# Shaping an antibody against YvdT

A methionine, its flexible, nonpolar side chain projecting from a helix, meets the second heavy-chain loop of our starting antibody Fv. It belongs to the target, YvdT, a putative HTH-type transcriptional regulator from Bacillota. Every structure and outcome here comes from prediction, and no binding has been measured.

Target sequence: MPKSTFFNLPEDKRQKIIEAAIDEFSEHTYKQASVNRIVEKAGIAKGSFYQYFEDKKDLYKFIIEISAQQKLMYMQHIIKDFEKLNIFQLIRELYIAGIKYAKDNPKPFSIGVRFLKEKDSELFDEIMEDSRKKSGDFFKYLLIKGIEKGEVDPAIDVDLVSMLITSLSIDISEYYLKTREGEDLMGIYNLVDKMLYIIENGIKVKGKEN

Starting design: VH: QVQLVQSGAEVKKPGSSVKVSCKASGYILRYAGSHWVRQAPGQGLEWIGYIDLYFGDTEYNQKFKDKATITADESTNTAYMELSSLRSEDTAVYYCARMFFFLDYWGQGTLVTVSS VL: DIQMTQSPSTLSASVGDRVTITCSASSSRYLAHWYQQKPGKAPKLLIYTTTSLESGVPARFSGSGSGTEFTLTISSLQPDDFATYYCHQIYSSTSTFGQGTKVEVK

Numbering is sequential along each chain. Antibody residues are marked VH or VL, and unmarked residues, including that methionine, Met73, are the target's. Each design is made from, and compared with, the best design so far, initially the starting one. Substitutions come in groups, so explanations are inferences.

## The light chain and CDR-H1

If VH M99L and VL L31F/Y48W/Y91R are introduced, the predicted verdict for binding is impairment. VL Phe31 adds contact with Phe82, but VL Arg91 leaves that ring for a salt bridge with Asp81. VL Trp48 lacks tyrosine's hydroxyl and loses the hydrogen bonds to Lys133 and Asp137, a plausible cost.

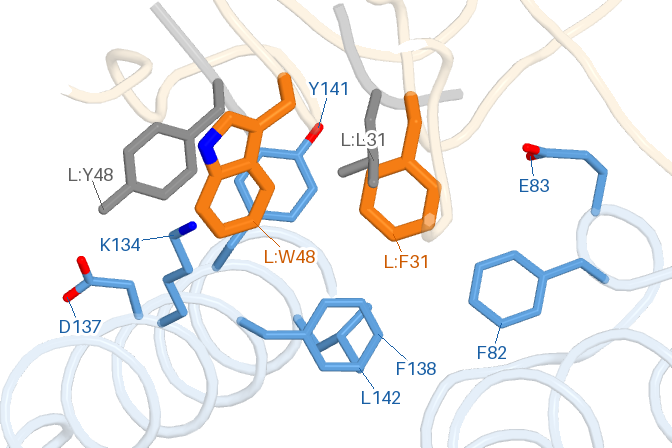
VL L31F/Y48W near Phe82, Lys134, Asp137 and Phe138, with old side chains gray, new ones orange and target residues blue. In every panel, a dashed line is a polar contact in that particular model; only those that persist from model to model count as bonds in the text.

In the VH I28L/D52G and VL Y30P/T50I variant, the modelled hold on the target is essentially unchanged. VH Leu28 keeps Phe7 and Phe62 and reaches Arg14, while VH Gly52 gives up Met73. VL Ile50 cannot hydrogen-bond to Tyr141, but neighboring VL Thr51 takes over, perhaps compensating.

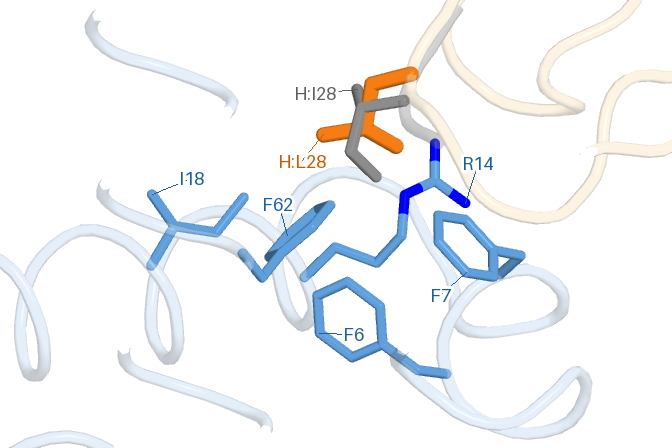
VH I28L beside Phe7, Arg14 and Phe62.

Predicted binding, given VH I28M/R30K and VL Y30D/S92D, stays about level. The longer VH Met28 extends to Arg14 and Ile18. VL Asp30 and VL Asp92 pair with Lys149 and Lys84, but also approach Glu83 and Asp81, respectively. On this mixed-charge surface, attraction and repulsion may cancel.

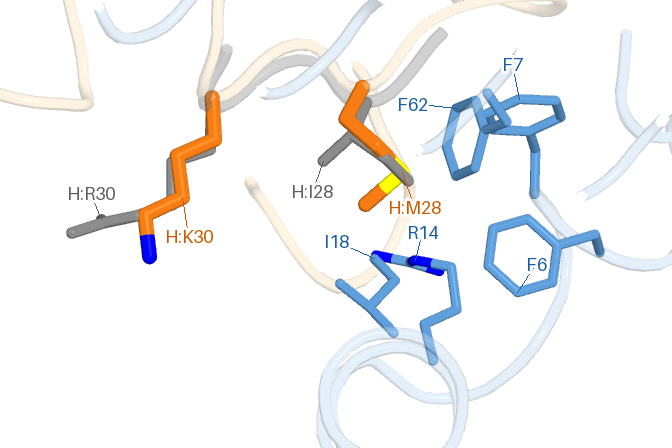
VH I28M/R30K, with Phe7, Arg14, Ile18 and Phe62 drawn.

Carrying VH Y31M/R98L/F101S and VL R29Q, the binder forms a predicted interaction far weaker than that of the best design so far. Removing the arginines breaks salt bridges from VH position 98 to Glu65 and from VL position 29 to Glu151. Small, polar VH Ser101 also abandons Leu72 and Lys134. Any of these losses could matter.

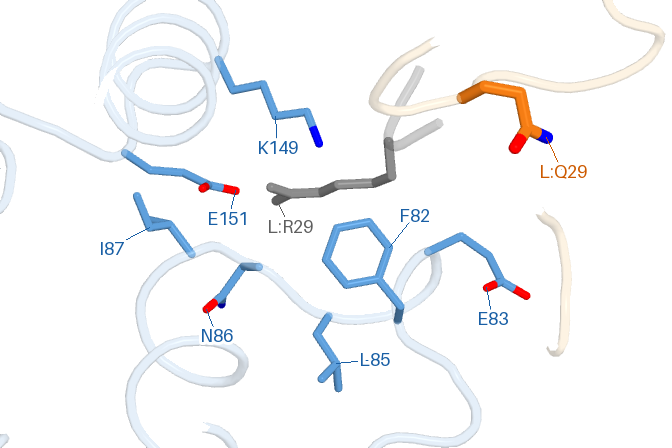
VL R29Q near Glu83, Asn86, Lys149 and Glu151.

For VH I28M/M99S and VL S52Y/S92R, computed binding is roughly steady. VH Met28 again reaches Arg14 and Ile18. VL Tyr52 trades a hydrogen bond to Asp137 for contact with Tyr141, and VL Arg92 sits near the like-charged Lys84. The starting design remains the best design so far.

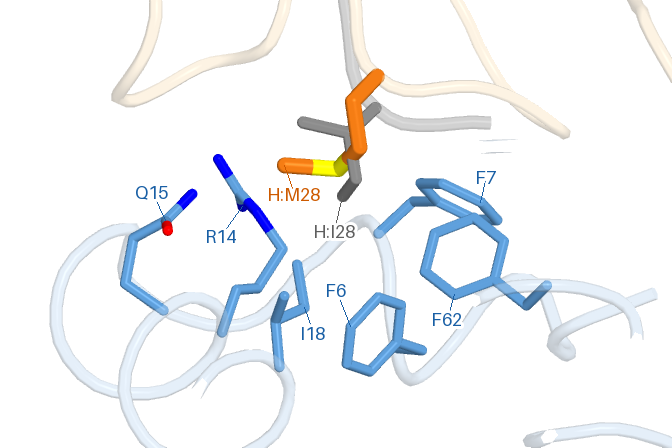
VH I28M among Phe7, Arg14, Ile18 and Phe62.

## CDR-H1 and the target's N-terminus

If VH G26M/Y27V/Y31N/G33D is introduced, binding is expected to suffer. VH Met26 rests against Met1 and Phe7, and VH Asp33 hydrogen-bonds to Gln76, but VH Asn31 keeps only Gln69, losing Ile66 and Gln70. Replacing two glycines might also strain the loop, which contacts alone cannot show.

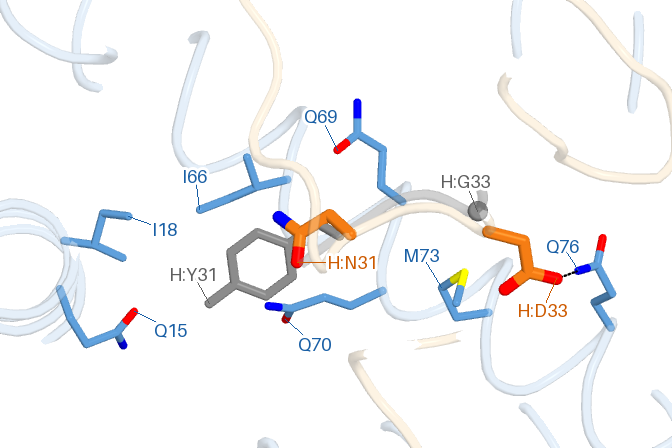
VH Y31N/G33D near Ile66, Gln69, Gln70 and Gln76.

In the VH G26Y/I28N/F102W and VL Y91S variant, the predicted hold is weaker. VH Tyr26 reaches Met1, and VH Trp102 still meets Lys134. However, polar VH Asn28 only grazes the greasy patch around Phe7, and VL Ser91 loses Phe82. Reduced hydrophobic contact is a likely cause.

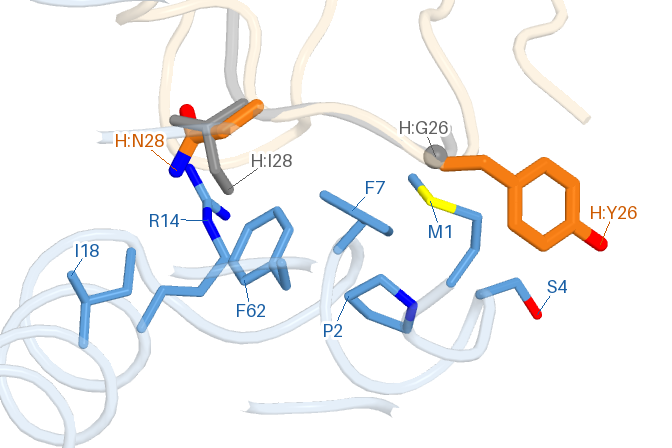
VH G26Y/I28N near Met1, Phe7, Ile18 and Phe62.

## The Met73 helix and the light-chain loops

Modelled binding, given VH F55I/F100W and VL R29K/T50F, drops sharply. VH Ile55 loses the contacts its ring made with Met73, Tyr74 and His77, while the bulkier VH Trp100 finds no new partner. VL Lys29 keeps arginine's charge but not its bridge to Glu151, and VL Phe50 forfeits the hydrogen bond to Tyr141.

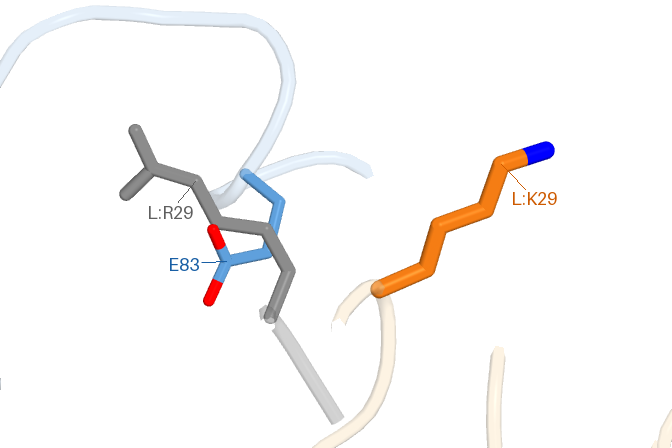
VL R29K beside Glu83, with the old binder laid onto the new pose.

Carrying VH G33Y/R98Y/F100N and VL S52N, the binder is predicted to interact far more weakly than the best design so far. VH Tyr33 gains Met73 and Gln76, but VH Asn100 lets go of Gln69 and puts a polar amide against Leu72. Replacing VH Arg98 again removes the Glu65 salt bridge.

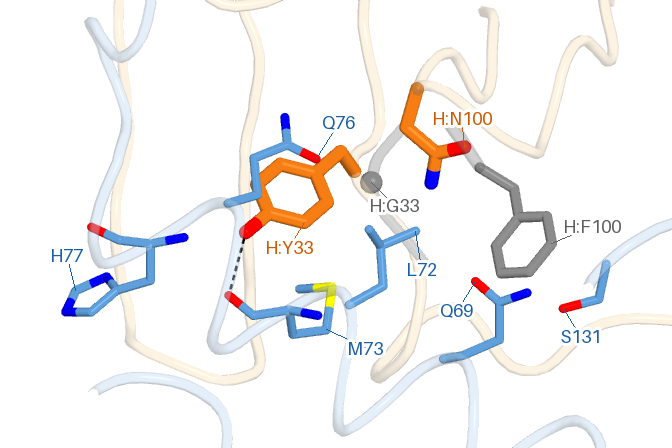
VH G33Y/F100N near Gln69, Leu72, Met73 and Gln76.

For VH R30Y/Y54R and VL T50E/S92K, computed binding is much lower. VH Arg54 hydrogen-bonds to Tyr74 but leaves Gln70 and Met73, which probably suit a flat ring better than a charged chain. VL Glu50 gains a salt bridge to Lys145, while VL Lys92 loses serine's bonds to the backbone of Ile79 and Lys80.

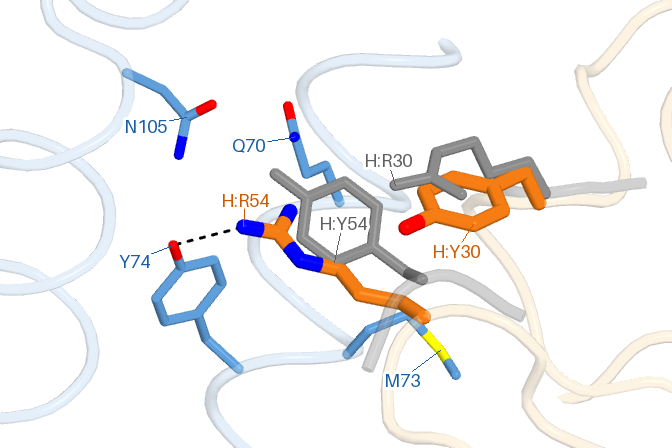
VH R30Y/Y54R, with Gln70, Met73 and Tyr74 drawn.

If VH Y54L/F55N/M99H and VL Y48E are introduced, the predicted verdict is severe impairment. The binder cannot be placed reliably, so its new contacts are unknown. Both CDR-H2 rings that covered Met73 are gone, and an acid replaces the tyrosine that bonded to acidic Asp137; either could contribute.

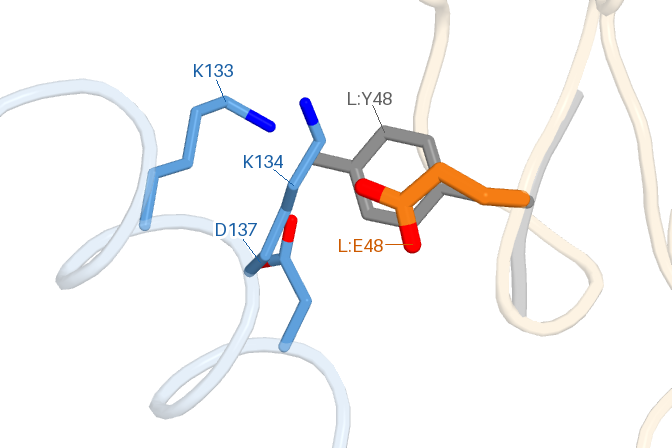
VL Y48E near Lys133, Lys134 and Asp137, with the variant laid onto the earlier design's pose.

In the VH F55W and VL R29T/T49N/Y91M variant, the modelled hold is weaker. VH Trp55 preserves the ring contacts and adds a hydrogen bond to the Met73 backbone, so the cost may lie in VL. There, VL Thr29 loses Glu151, VL Asn49 withdraws from Phe138 and Tyr141, and VL Met91 shifts from Phe82 to Glu83. The starting design still stands.

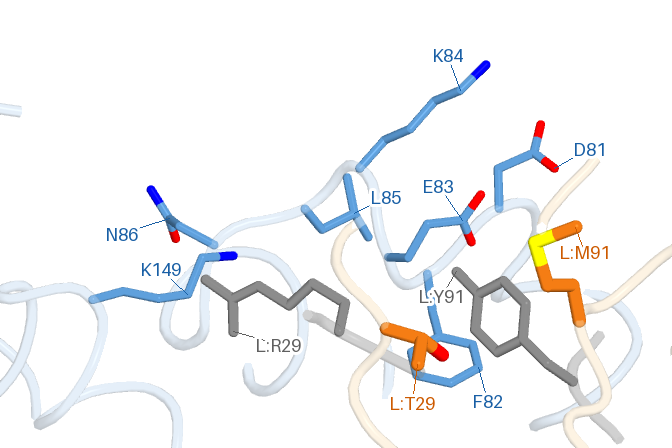
VL R29T/Y91M near Phe82, Glu83 and Lys149.

## The heavy-chain loops and the VL framework

Predicted binding, given VH I28F/Y31N/F100L and VL L31M, rises. VH Phe28 keeps Phe7 and Phe62 and adds Phe6, Ile18 and Ile66, apparently filling this hydrophobic patch more fully. It may thereby offset the loss of Ile66 by VH Asn31, a substitution seen earlier in a design predicted to be weaker. VH Leu100 exchanges Leu72 for Met73, and VL Met31 adds Phe82 to Phe138 and Tyr141. All four substitutions carry forward into the new best design so far.

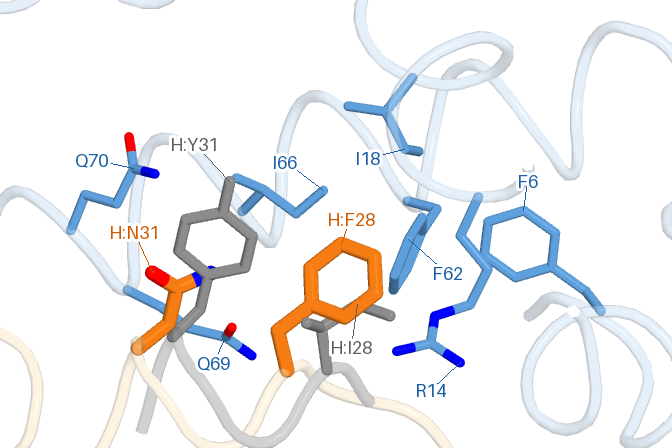
VH I28F/Y31N among Phe6, Ile18, Phe62, Ile66 and Gln70.

Carrying VH G26P/R30Y and VL Y48F/Y91L, the binder forms a predicted interaction weaker than that of the best design so far, and the substitutions are dropped. VL Phe48 lacks only the hydroxyl, yet loses Lys133 and Asp137, echoing the tryptophan variant. VH Pro26 gains Met1 and Phe7, while nearby VH Phe28 slips off Phe6.

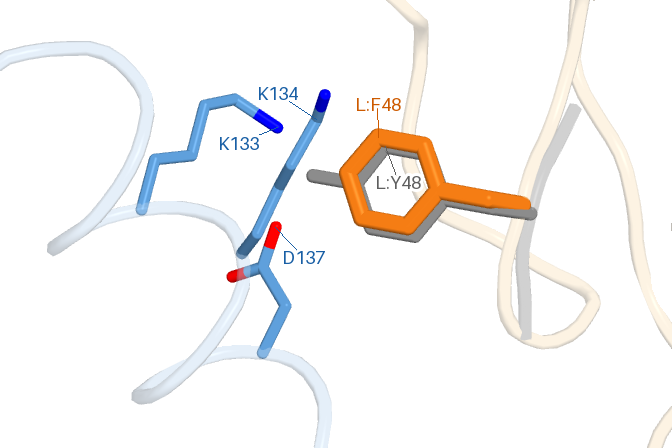
VL Y48F beside Lys133, Lys134 and Asp137.

For VH Y54F/F55Y/F101L and VL S93G, computed binding is higher. The CDR-H2 hydroxyl effectively moves one position along. VH Phe54 gives up a hydrogen bond to Tyr74 but regains Met73, while VH Tyr55 bonds to the backbone of both residues. VH Leu101 keeps Ile79 and Phe138 and adds Ser135, though it leaves Leu72, Met75 and Gln76. VL Gly93 shows no evident gain. All four substitutions are kept.

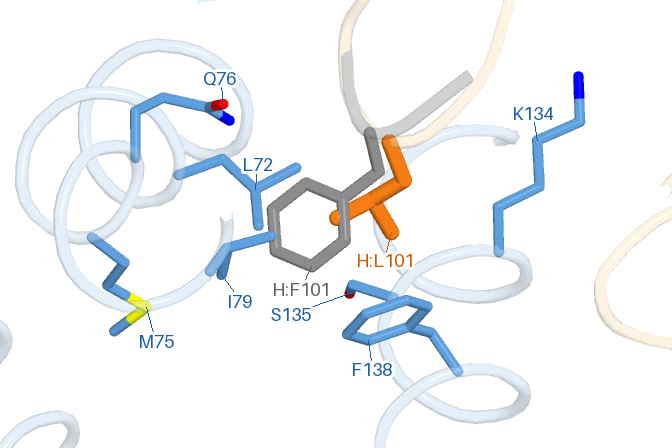
VH F101L among Leu72, Ile79, Ser135 and Phe138.

## The whole interface

This last design is the best overall, with a confidently modelled interface and stronger predicted binding than the start. It carries VH I28F/Y31N/Y54F/F55Y/F100L/F101L and VL L31M/S93G.

Final design: VH: QVQLVQSGAEVKKPGSSVKVSCKASGYFLRNAGSHWVRQAPGQGLEWIGYIDLFYGDTEYNQKFKDKATITADESTNTAYMELSSLRSEDTAVYYCARMLLFLDYWGQGTLVTVSS VL: DIQMTQSPSTLSASVGDRVTITCSASSSRYMAHWYQQKPGKAPKLLIYTTTSLESGVPARFSGSGSGTEFTLTISSLQPDDFATYYCHQIYSGTSTFGQGTKVEVK

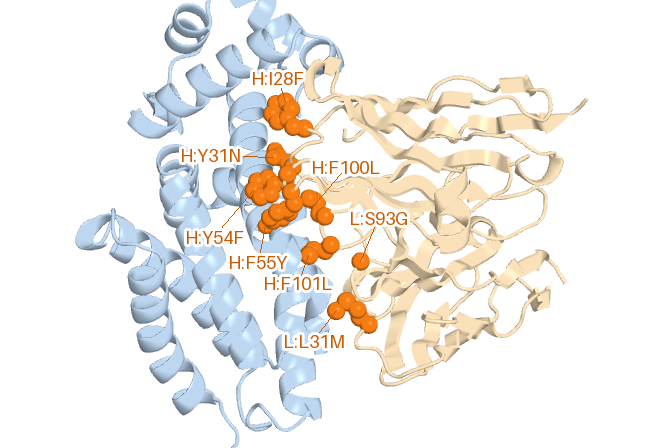
The final complex, with the target pale blue, the binder pale orange and side chains that differ from the start as orange spheres.

The predictions favor well-fitted hydrophobic side chains, although no substitution is tested alone. VH position 28 suits phenylalanine against Phe7, Ile18 and Phe62. VH positions 54 and 55 suit aromatic rings over Met73, Tyr74 and His77. Leucines serve at VH positions 100 and 101, along the Gln69–Ile79 helix, and methionine at VL position 31, against Phe82, Phe138 and Tyr141. At the polar edge, VL Tyr48 supplies a hydroxyl for Lys133 and Asp137.

The predictions argue against small polar residues at VH positions 28, 100 and 101, and against removing the CDR-H2 rings. Every design replacing VH Gly26, VH Gly33, VH Arg98, VL Arg29, VL Tyr48 or VL Tyr91 is predicted to bind more weakly, so these are safest retained. No design that adds a charged residue shows a predicted gain, even when a salt bridge forms.